Client: The target is a DinB family protein from Bacillales.

Target sequence: MVQKRKEQIILHFEKTISWVEKLNHVTEDEWRTPIAYNKWTLAEIVGHFKFWDEFVLFQRLPYFFENKPLPKAPDVNLMNHQSSILSKKNSKEATIFKFIECRRNLIKAINNLSNDLWNSEFFIGDSSYILASYFESQVEHDLHHFNQIHQKLPRLSLQ

Starting minibinder: MLKEFAKEVTDDIFQNLNKGDEFDDEDDLEEYLKIRFYYRLKRVVEDYFPDLSEEEFEFLFSELFDIWIENRDKLTEQEFYDAFIKLL

This is the structural model for those sequences.
Amino acid sequence: MVQKRKEQIILHFEKTISWVEKLNHVTEDEWRTPIAYNKWTLAEIVGHFKFWDEFVLFQRLPYFFENKPLPKAPDVNLMNHQSSILSKKNSKEATIFKFIECRRNLIKAINNLSNDLWNSEFFIGDSSYILASYFESQVEHDLHHFNQIHQKLPRLSLQ
Amino acid sequence: MLKEFAKEVTDDIFQNLNKGDEFDDEDDLEEYLKIRFYYRLKRVVEDYFPDLSEEEFEFLFSELFDIWIENRDKLTEQEFYDAFIKLL
Repeated sequence: MVQKRKEQIILHFEKTISWVEKLNHVTEDEWRTPIAYNKWTLAEIVGHFKFWDEFVLFQRLPYFFENKPLPKAPDVNLMNHQSSILSKKNSKEATIFKFIECRRNLIKAINNLSNDLWNSEFFIGDSSYILASYFESQVEHDLHHFNQIHQKLPRLSLQ
Repeated sequence: MLKEFAKEVTDDIFQNLNKGDEFDDEDDLEEYLKIRFYYRLKRVVEDYFPDLSEEEFEFLFSELFDIWIENRDKLTEQEFYDAFIKLL
């Protein structure tokens, strides 16, 4: 069971690279148009993943299971606002490249985690997590956003 | 087998979806929780009932999500489990 969960998590993250590579084919107008009124653009959606992947990679993964609770995440609204500003400044190609680079590093780091850790409990603040469930929550976050993109641009899964 | 399935789903939902979310999209919280509930349920269903039809899965998901989302601030884990067992 735990080996299957790890394999499915890694398979998902590898697939996200392929999904995001397809976005090189969208037009600049499609890339910069909000998904819906008062919502993010594709640029903002793709751009925010780098910041959260780096947080996991540098602020969570090295410190798992050090016998103390991990600090809470940065303010979600502030971090997402900062990523939104940067996405407007970067080209489509730069944003996609940075996503892929960070996601590859995340996959490598996850592969290097000892298999016996995947059922282990750790704490963030007062909340406990099982490692596999923690990464499955990140998978669900990815799927939420990719579903938003697909609903806006249904042709992407076909092309 | 049905009791084990319902227990595993219940534990997973209450341990993972009743907490604050680090990655949340500001304006889509209920839709985000719906996606999370869907995939967490689907993982457990695939382990216990890999041959369940899509129609049967969607019915189960819809019923369980409606129970959970409407009452999640007040509903105990045991109360959700008991409601789940009645659907099975």

Consultant: All structures and outcomes here are computed predictions, untested by experiment.

Client: Does the binder gain or lose affinity with aspartate 28 to asparagine and arginine 36 to methionine? Asp28 grazes the target, while helical Arg36 bonds to the target's Ser137 and Glu140.

Consultant: It loses much predicted affinity, with no reliable pose. Methionine cannot form a salt bridge, a plausible cause, though Asn28 may contribute. The starting design remains our template.

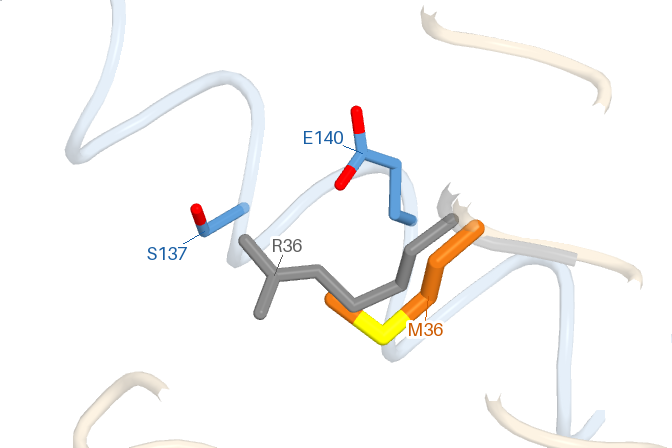
Arginine 36 to methionine, with the old side chain gray, the new orange, and target Ser137 and Glu140 blue. In every panel, a dashed line is a polar contact in that particular model; the discussion ignores those that don't recur across predictions.

Client: Is it favourable to combine aspartate 27 to glutamate, glutamate 31 to asparagine and arginine 36 to asparagine? Besides Arg36's bonds, Asp27's backbone hydrogen-bonds to target Lys39, and Glu31 brushes target His144.

Consultant: No, it is predicted to be very unfavourable, again without a dependable pose. Both variants remove the positive charge facing target Glu140, suggesting that it matters.

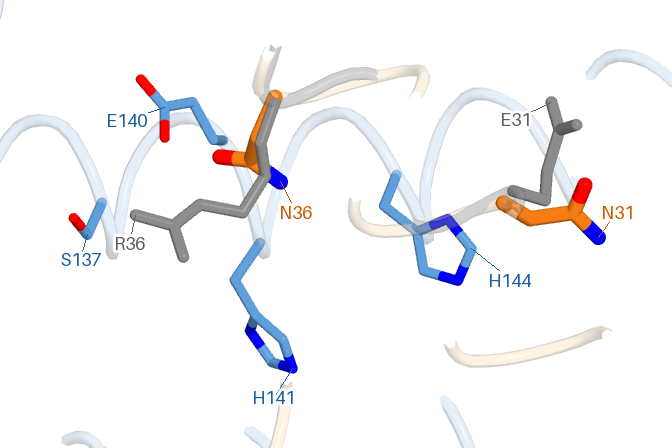
Arginine 36 and glutamate 31 to asparagine, overlaid on the earlier pose, with target Ser137, Glu140, His141 and His144.

Client: Would tyrosine 32 to phenylalanine, tyrosine 39 to arginine and arginine 43 to lysine destabilise the complex? Along the binder's second helix, Tyr32 meets target His141 and His144, Tyr39 meets Leu143, and Arg43 meets Glu136 and Glu140.

Consultant: Yes, severely, in the prediction. No convincing pose emerges. Arginine may suit the greasy leucine poorly, but the three effects cannot be separated.

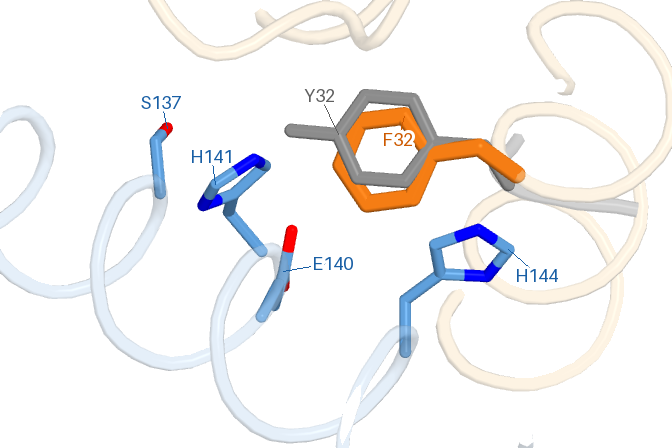
Tyrosine 32 to phenylalanine, with target Ser137, Glu140, His141 and His144.

Client: Do lysine 19 to arginine and arginine 43 to glutamine raise, lower or preserve binding? Loop residue Lys19 lies along target Ser127 to Tyr129, and Arg43 pairs with target Glu140.

Consultant: They lower predicted binding sharply. Arg19 only skims target Tyr129, and Gln43 only skims target Glu136. Losing both the strand contact and a salt bridge probably explains it.

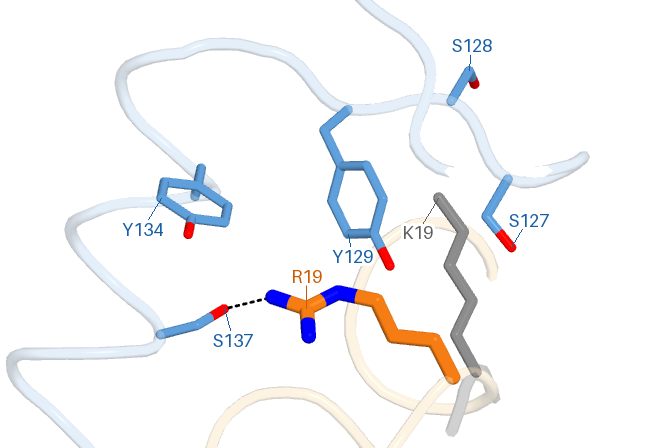
Lysine 19 to arginine, with target Ser127, Ser128, Tyr129, Tyr134 and Ser137.

Client: Is affinity gained or lost with aspartate 12 to glutamate, arginine 40 to asparagine and arginine 43 to tryptophan? Asp12 grazes target Ser133, and both arginines pair with target Glu140.

Consultant: Much is lost, by prediction. Asn40 hydrogen-bonds to target Glu140 and Trp43 rests on target Glu136, but neutral contacts apparently cannot replace the salt bridges. Glu12 makes no lasting contact.

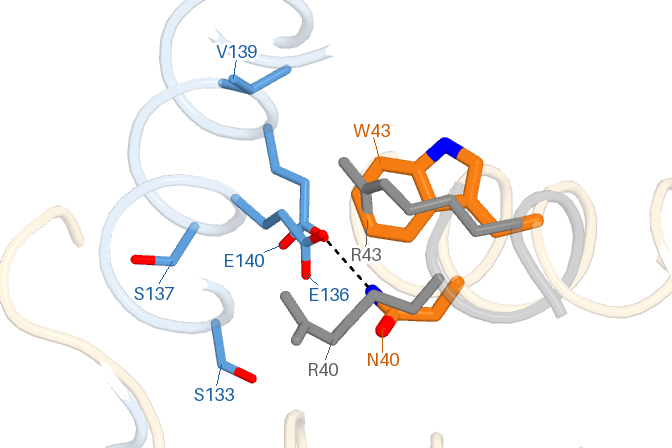
Arginine 40 to asparagine and arginine 43 to tryptophan, with target Ser133, Glu136, Ser137, Val139 and Glu140.

Client: Are aspartate 47 to glutamate and glutamate 77 to lysine favourable? Asp47 touches target Met1 and pairs with target Lys4, while Glu77 has no stable contact.

Consultant: Yes, they are predicted to be favourable, and this becomes the template. Neither new residue holds the target, so the gain may be indirect: binder Glu22 now reaches target Phe55, and binder Glu26 bonds to target Lys39 and His144.

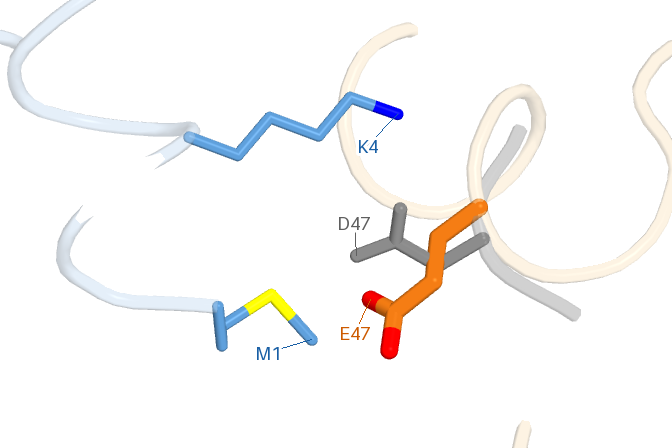
Aspartate 47 to glutamate, with target Met1 and Lys4.

Client: Would glutamate 8 to tyrosine, tyrosine 39 to arginine and arginine 43 to lysine destabilise this complex? Glu8 lacks contacts, Tyr39 covers target Leu143, and Arg43 faces the target's glutamates.

Consultant: Yes, the modelled complex is greatly destabilised, with no trustworthy pose. The substitutions at 39 and 43 have now fared badly with different companions, casting suspicion on that pair.

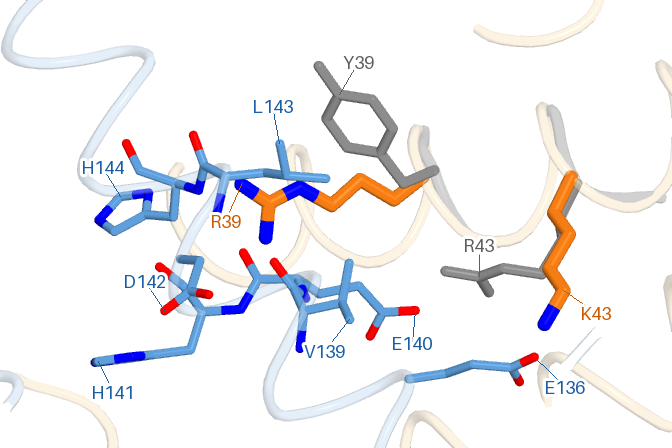
Tyrosine 39 to arginine and arginine 43 to lysine, overlaid on the earlier pose, with target Glu136 and Val139 through His144.

Client: How does binding respond to lysine 19 to proline, glutamate 22 to tyrosine and glutamate 26 to alanine? In this loop, Lys19 touches target Ser127 and Tyr129, Glu22 bonds to target Arg60 and Tyr134, and Glu26 to target Lys39, His144 and Gln148.

Consultant: Predicted binding falls. Pro19 and Ala26 lose contact, and the pose shifts. Tyr22 settles against target Trp52 and His141, seemingly displacing the binder's own Phe23.

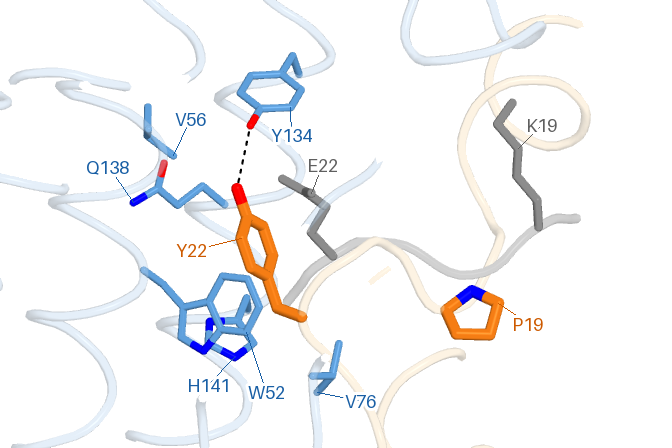
Glutamate 22 to tyrosine and lysine 19 to proline, with the old binder overlaid on the new pose beside target Trp52, Val56, Val76, Tyr134, Gln138 and His141.

Client: Does affinity rise or fall with aspartate 21 to glutamate, aspartate 28 to proline and tyrosine 32 to phenylalanine? The aspartates hardly reach the target, while Tyr32 rests on target His141 and His144.

Consultant: Predicted affinity falls steeply, leaving no credible pose. Proline may distort the loop, or the tyrosine hydroxyl may matter, but neither is isolated.

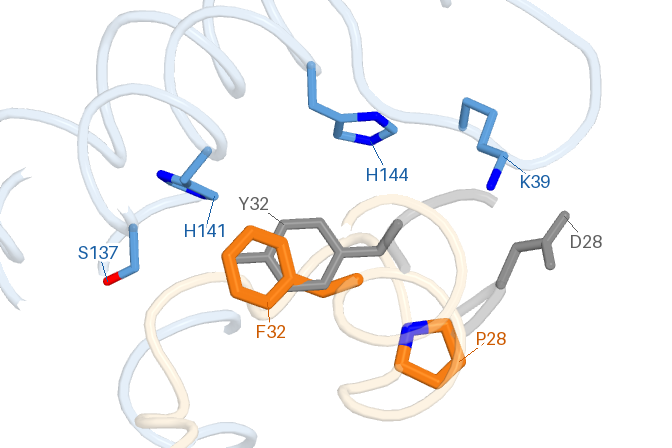
Tyrosine 32 to phenylalanine and aspartate 28 to proline, with target Lys39, Ser137, His141 and His144.

Client: Are phenylalanine 23 to tyrosine and isoleucine 35 to tyrosine favourable? Phe23 nestles among target Trp52, Val56, Tyr134, Ser137, Gln138 and His141, and Ile35 touches target His144.

Consultant: No, the prediction is unfavourable. Tyr35 adds a hydrogen bond to target Asn147, but Tyr23 loses target Val56 and Tyr134. That partly hydrophobic pocket probably accommodates a hydroxyl poorly.

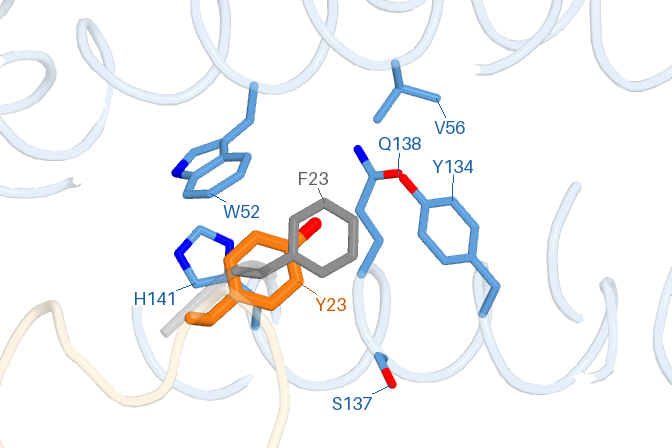
Phenylalanine 23 to tyrosine, with target Trp52, Val56, Tyr134, Ser137, Gln138 and His141.

Client: Would glutamine 15 to leucine, aspartate 24 to proline and arginine 40 to alanine destabilise the complex? Gln15 hydrogen-bonds to the backbone of target Ser128, Asp24 grazes target Val76, and Arg40 bonds to target Ser133, Ser137 and Glu140.

Consultant: Yes, destabilisation is expected. Pro24 still grazes the valine, but Leu15 and Ala40 lose contact. Their nonpolar side chains cannot supply the old bonds, which likely outweighs new ones from binder Asp25.

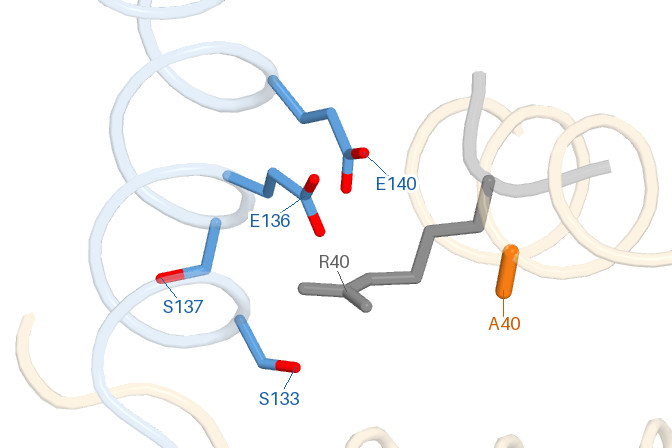
Arginine 40 to alanine, with target Ser133, Glu136, Ser137 and Glu140.

Client: Do aspartate 21 to serine, glutamate 22 to isoleucine and phenylalanine 23 to threonine raise, lower or preserve binding? Asp21 skims target Tyr129 and Ser137, Glu22 pairs with target Arg60, and Phe23 fills the pocket.

Consultant: They lower it in the prediction. Ile22 touches only target Val76, while Ser21 and Thr23 lose contact. Giving up both the salt bridge and the ring is the likely cost.

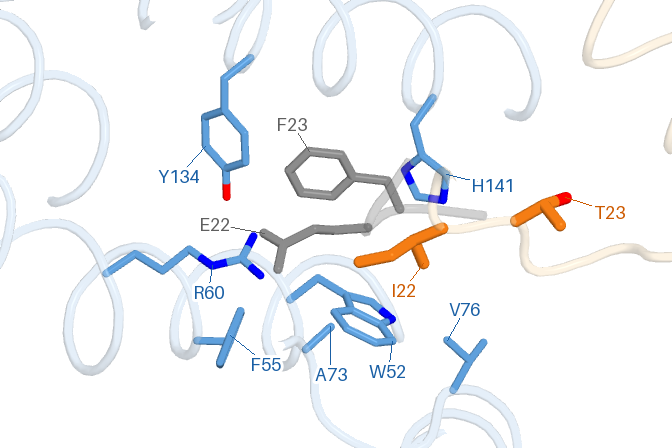
Glutamate 22 to isoleucine and phenylalanine 23 to threonine, with target Trp52, Phe55, Arg60, Ala73, Val76, Tyr134 and His141.

Client: Is affinity gained or lost with aspartate 21 to serine, valine 45 to threonine and lysine 74 to serine? Only Asp21 touches the target, lightly.

Consultant: Predicted affinity is gained, and this becomes the template. Ser21 grazes target Ser137, and binder Tyr39 spreads onto target Glu136 and Val139. The substituted residues' own contacts don't explain the gain, but Ser21 alone seems unlikely to have caused the previous loss.

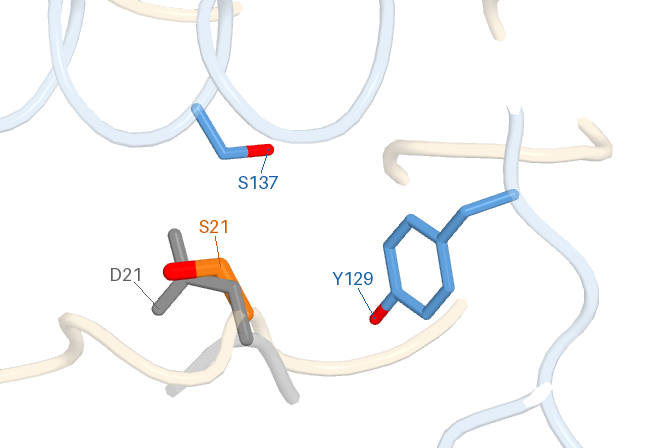
Aspartate 21 to serine, with target Tyr129 and Ser137.

Client: Are aspartate 24 to asparagine, glutamate 26 to glycine and tyrosine 38 to lysine favourable? Asp24 brushes target Val76, and the others have no stable contact in this template.

Consultant: Yes, they are computed to be favourable and are carried forward. Asn24 brushes target Trp52 and Val76, and binder Arg43 gains packing on target Glu136. Reduced negative charge or a more flexible loop might help, though the contacts leave this unresolved.

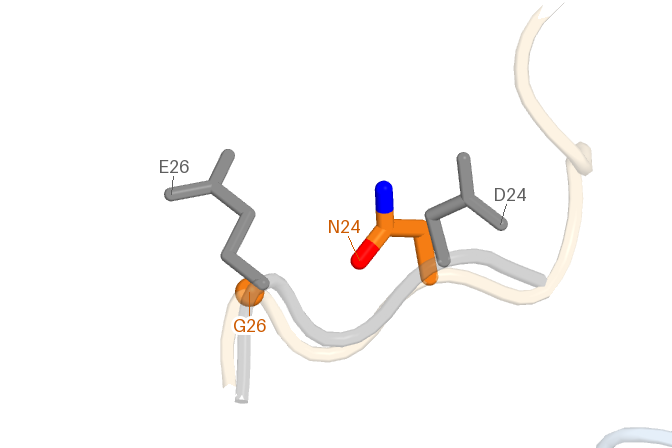
Aspartate 24 to asparagine and glutamate 26 to glycine, with no target residue close enough to draw.

Client: Would asparagine 24 to glutamine, tyrosine 39 to arginine and arginine 43 to lysine destabilise the complex? Asn24 is peripheral, Tyr39 covers target Glu136, Val139, Glu140 and Leu143, and Arg43 pairs with target Glu136.

Consultant: Yes, strongly, in the prediction. Gln24 stays peripheral and Lys43 loses contact. Arg39 forms a salt bridge with target Glu140, apparently a poor exchange for the ring's broad packing.

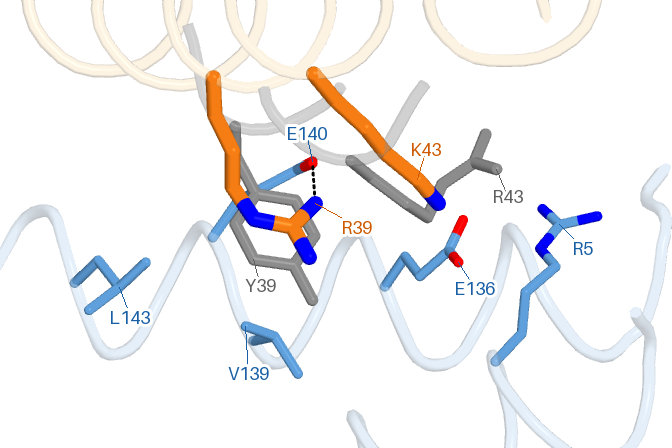
Tyrosine 39 to arginine and arginine 43 to lysine, with target Arg5, Glu136, Val139, Glu140 and Leu143.

Client: How does binding respond to glutamine 15 to serine, glutamate 22 to valine and arginine 40 to glycine? Gln15 bonds to target Ser128, Glu22 to target Arg60 and Tyr134, and Arg40 to target Ser133, Glu136, Ser137 and Glu140.

Consultant: Predicted binding drops heavily. Val22 packs against target Ile124 and Tyr134 but cannot pair with Arg60, while Ser15 and Gly40 lose contact. Several polar anchors vanish together, and glycine may also weaken the helix.

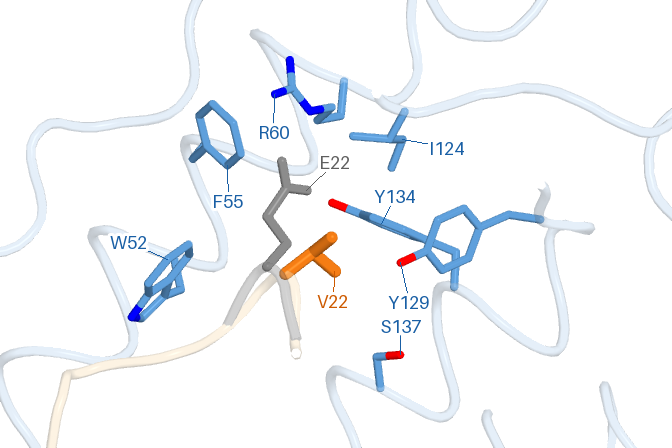
Glutamate 22 to valine, with target Trp52, Phe55, Arg60, Ile124, Tyr129, Tyr134 and Ser137.

Client: Which design is best overall?

Consultant: The template carrying Ser21, Asn24, Gly26, Lys38, Thr45, Glu47, Ser74 and Lys77. It is predicted to bind far better than the start, with a confidently modelled interface.

Final sequence: MLKEFAKEVTDDIFQNLNKGSEFNDGDDLEEYLKIRFKYRLKRVTEEYFPDLSEEEFEFLFSELFDIWIENRDSLTKQEFYDAFIKLL

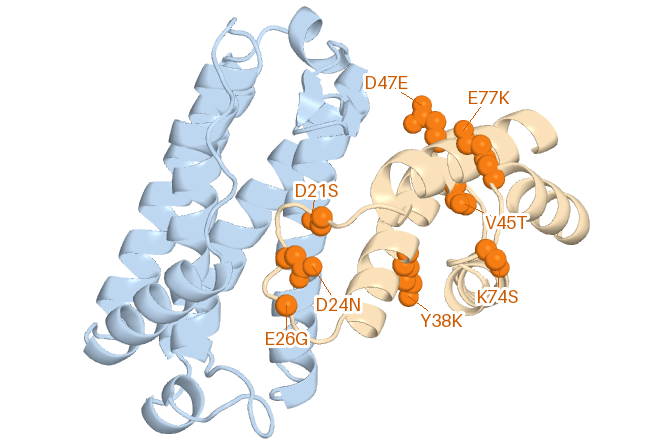
The final complex, with the target pale blue, the binder pale orange, and side chains differing from the start as orange spheres.

Client: What does this target want from a binder?

Consultant: The predictions favour arginines at binder positions 36, 40 and 43, facing target Glu136 and Glu140. Beside them, Tyr32, Ile35 and Tyr39 provide packing along the target helix, including Leu143 and His144.

In the binder's loop, they favour phenylalanine at 23 for the pocket around target Trp52, and glutamate at 22 for target Arg60. Binder Gln15 and Lys19 hold the target strand at Ser127 to Tyr129. Binder Asp25 hydrogen-bonds to target Trp52 and nearby histidines, while binder Asp27 and Asp28 pair with target Lys39.

They argue against neutralising those arginines or Glu22, shrinking or hydroxylating Phe23, and combining Arg39 with Lys43. The gains come from changing peripheral positions while keeping the core, although every variant combines substitutions, so individual contributions remain inferences.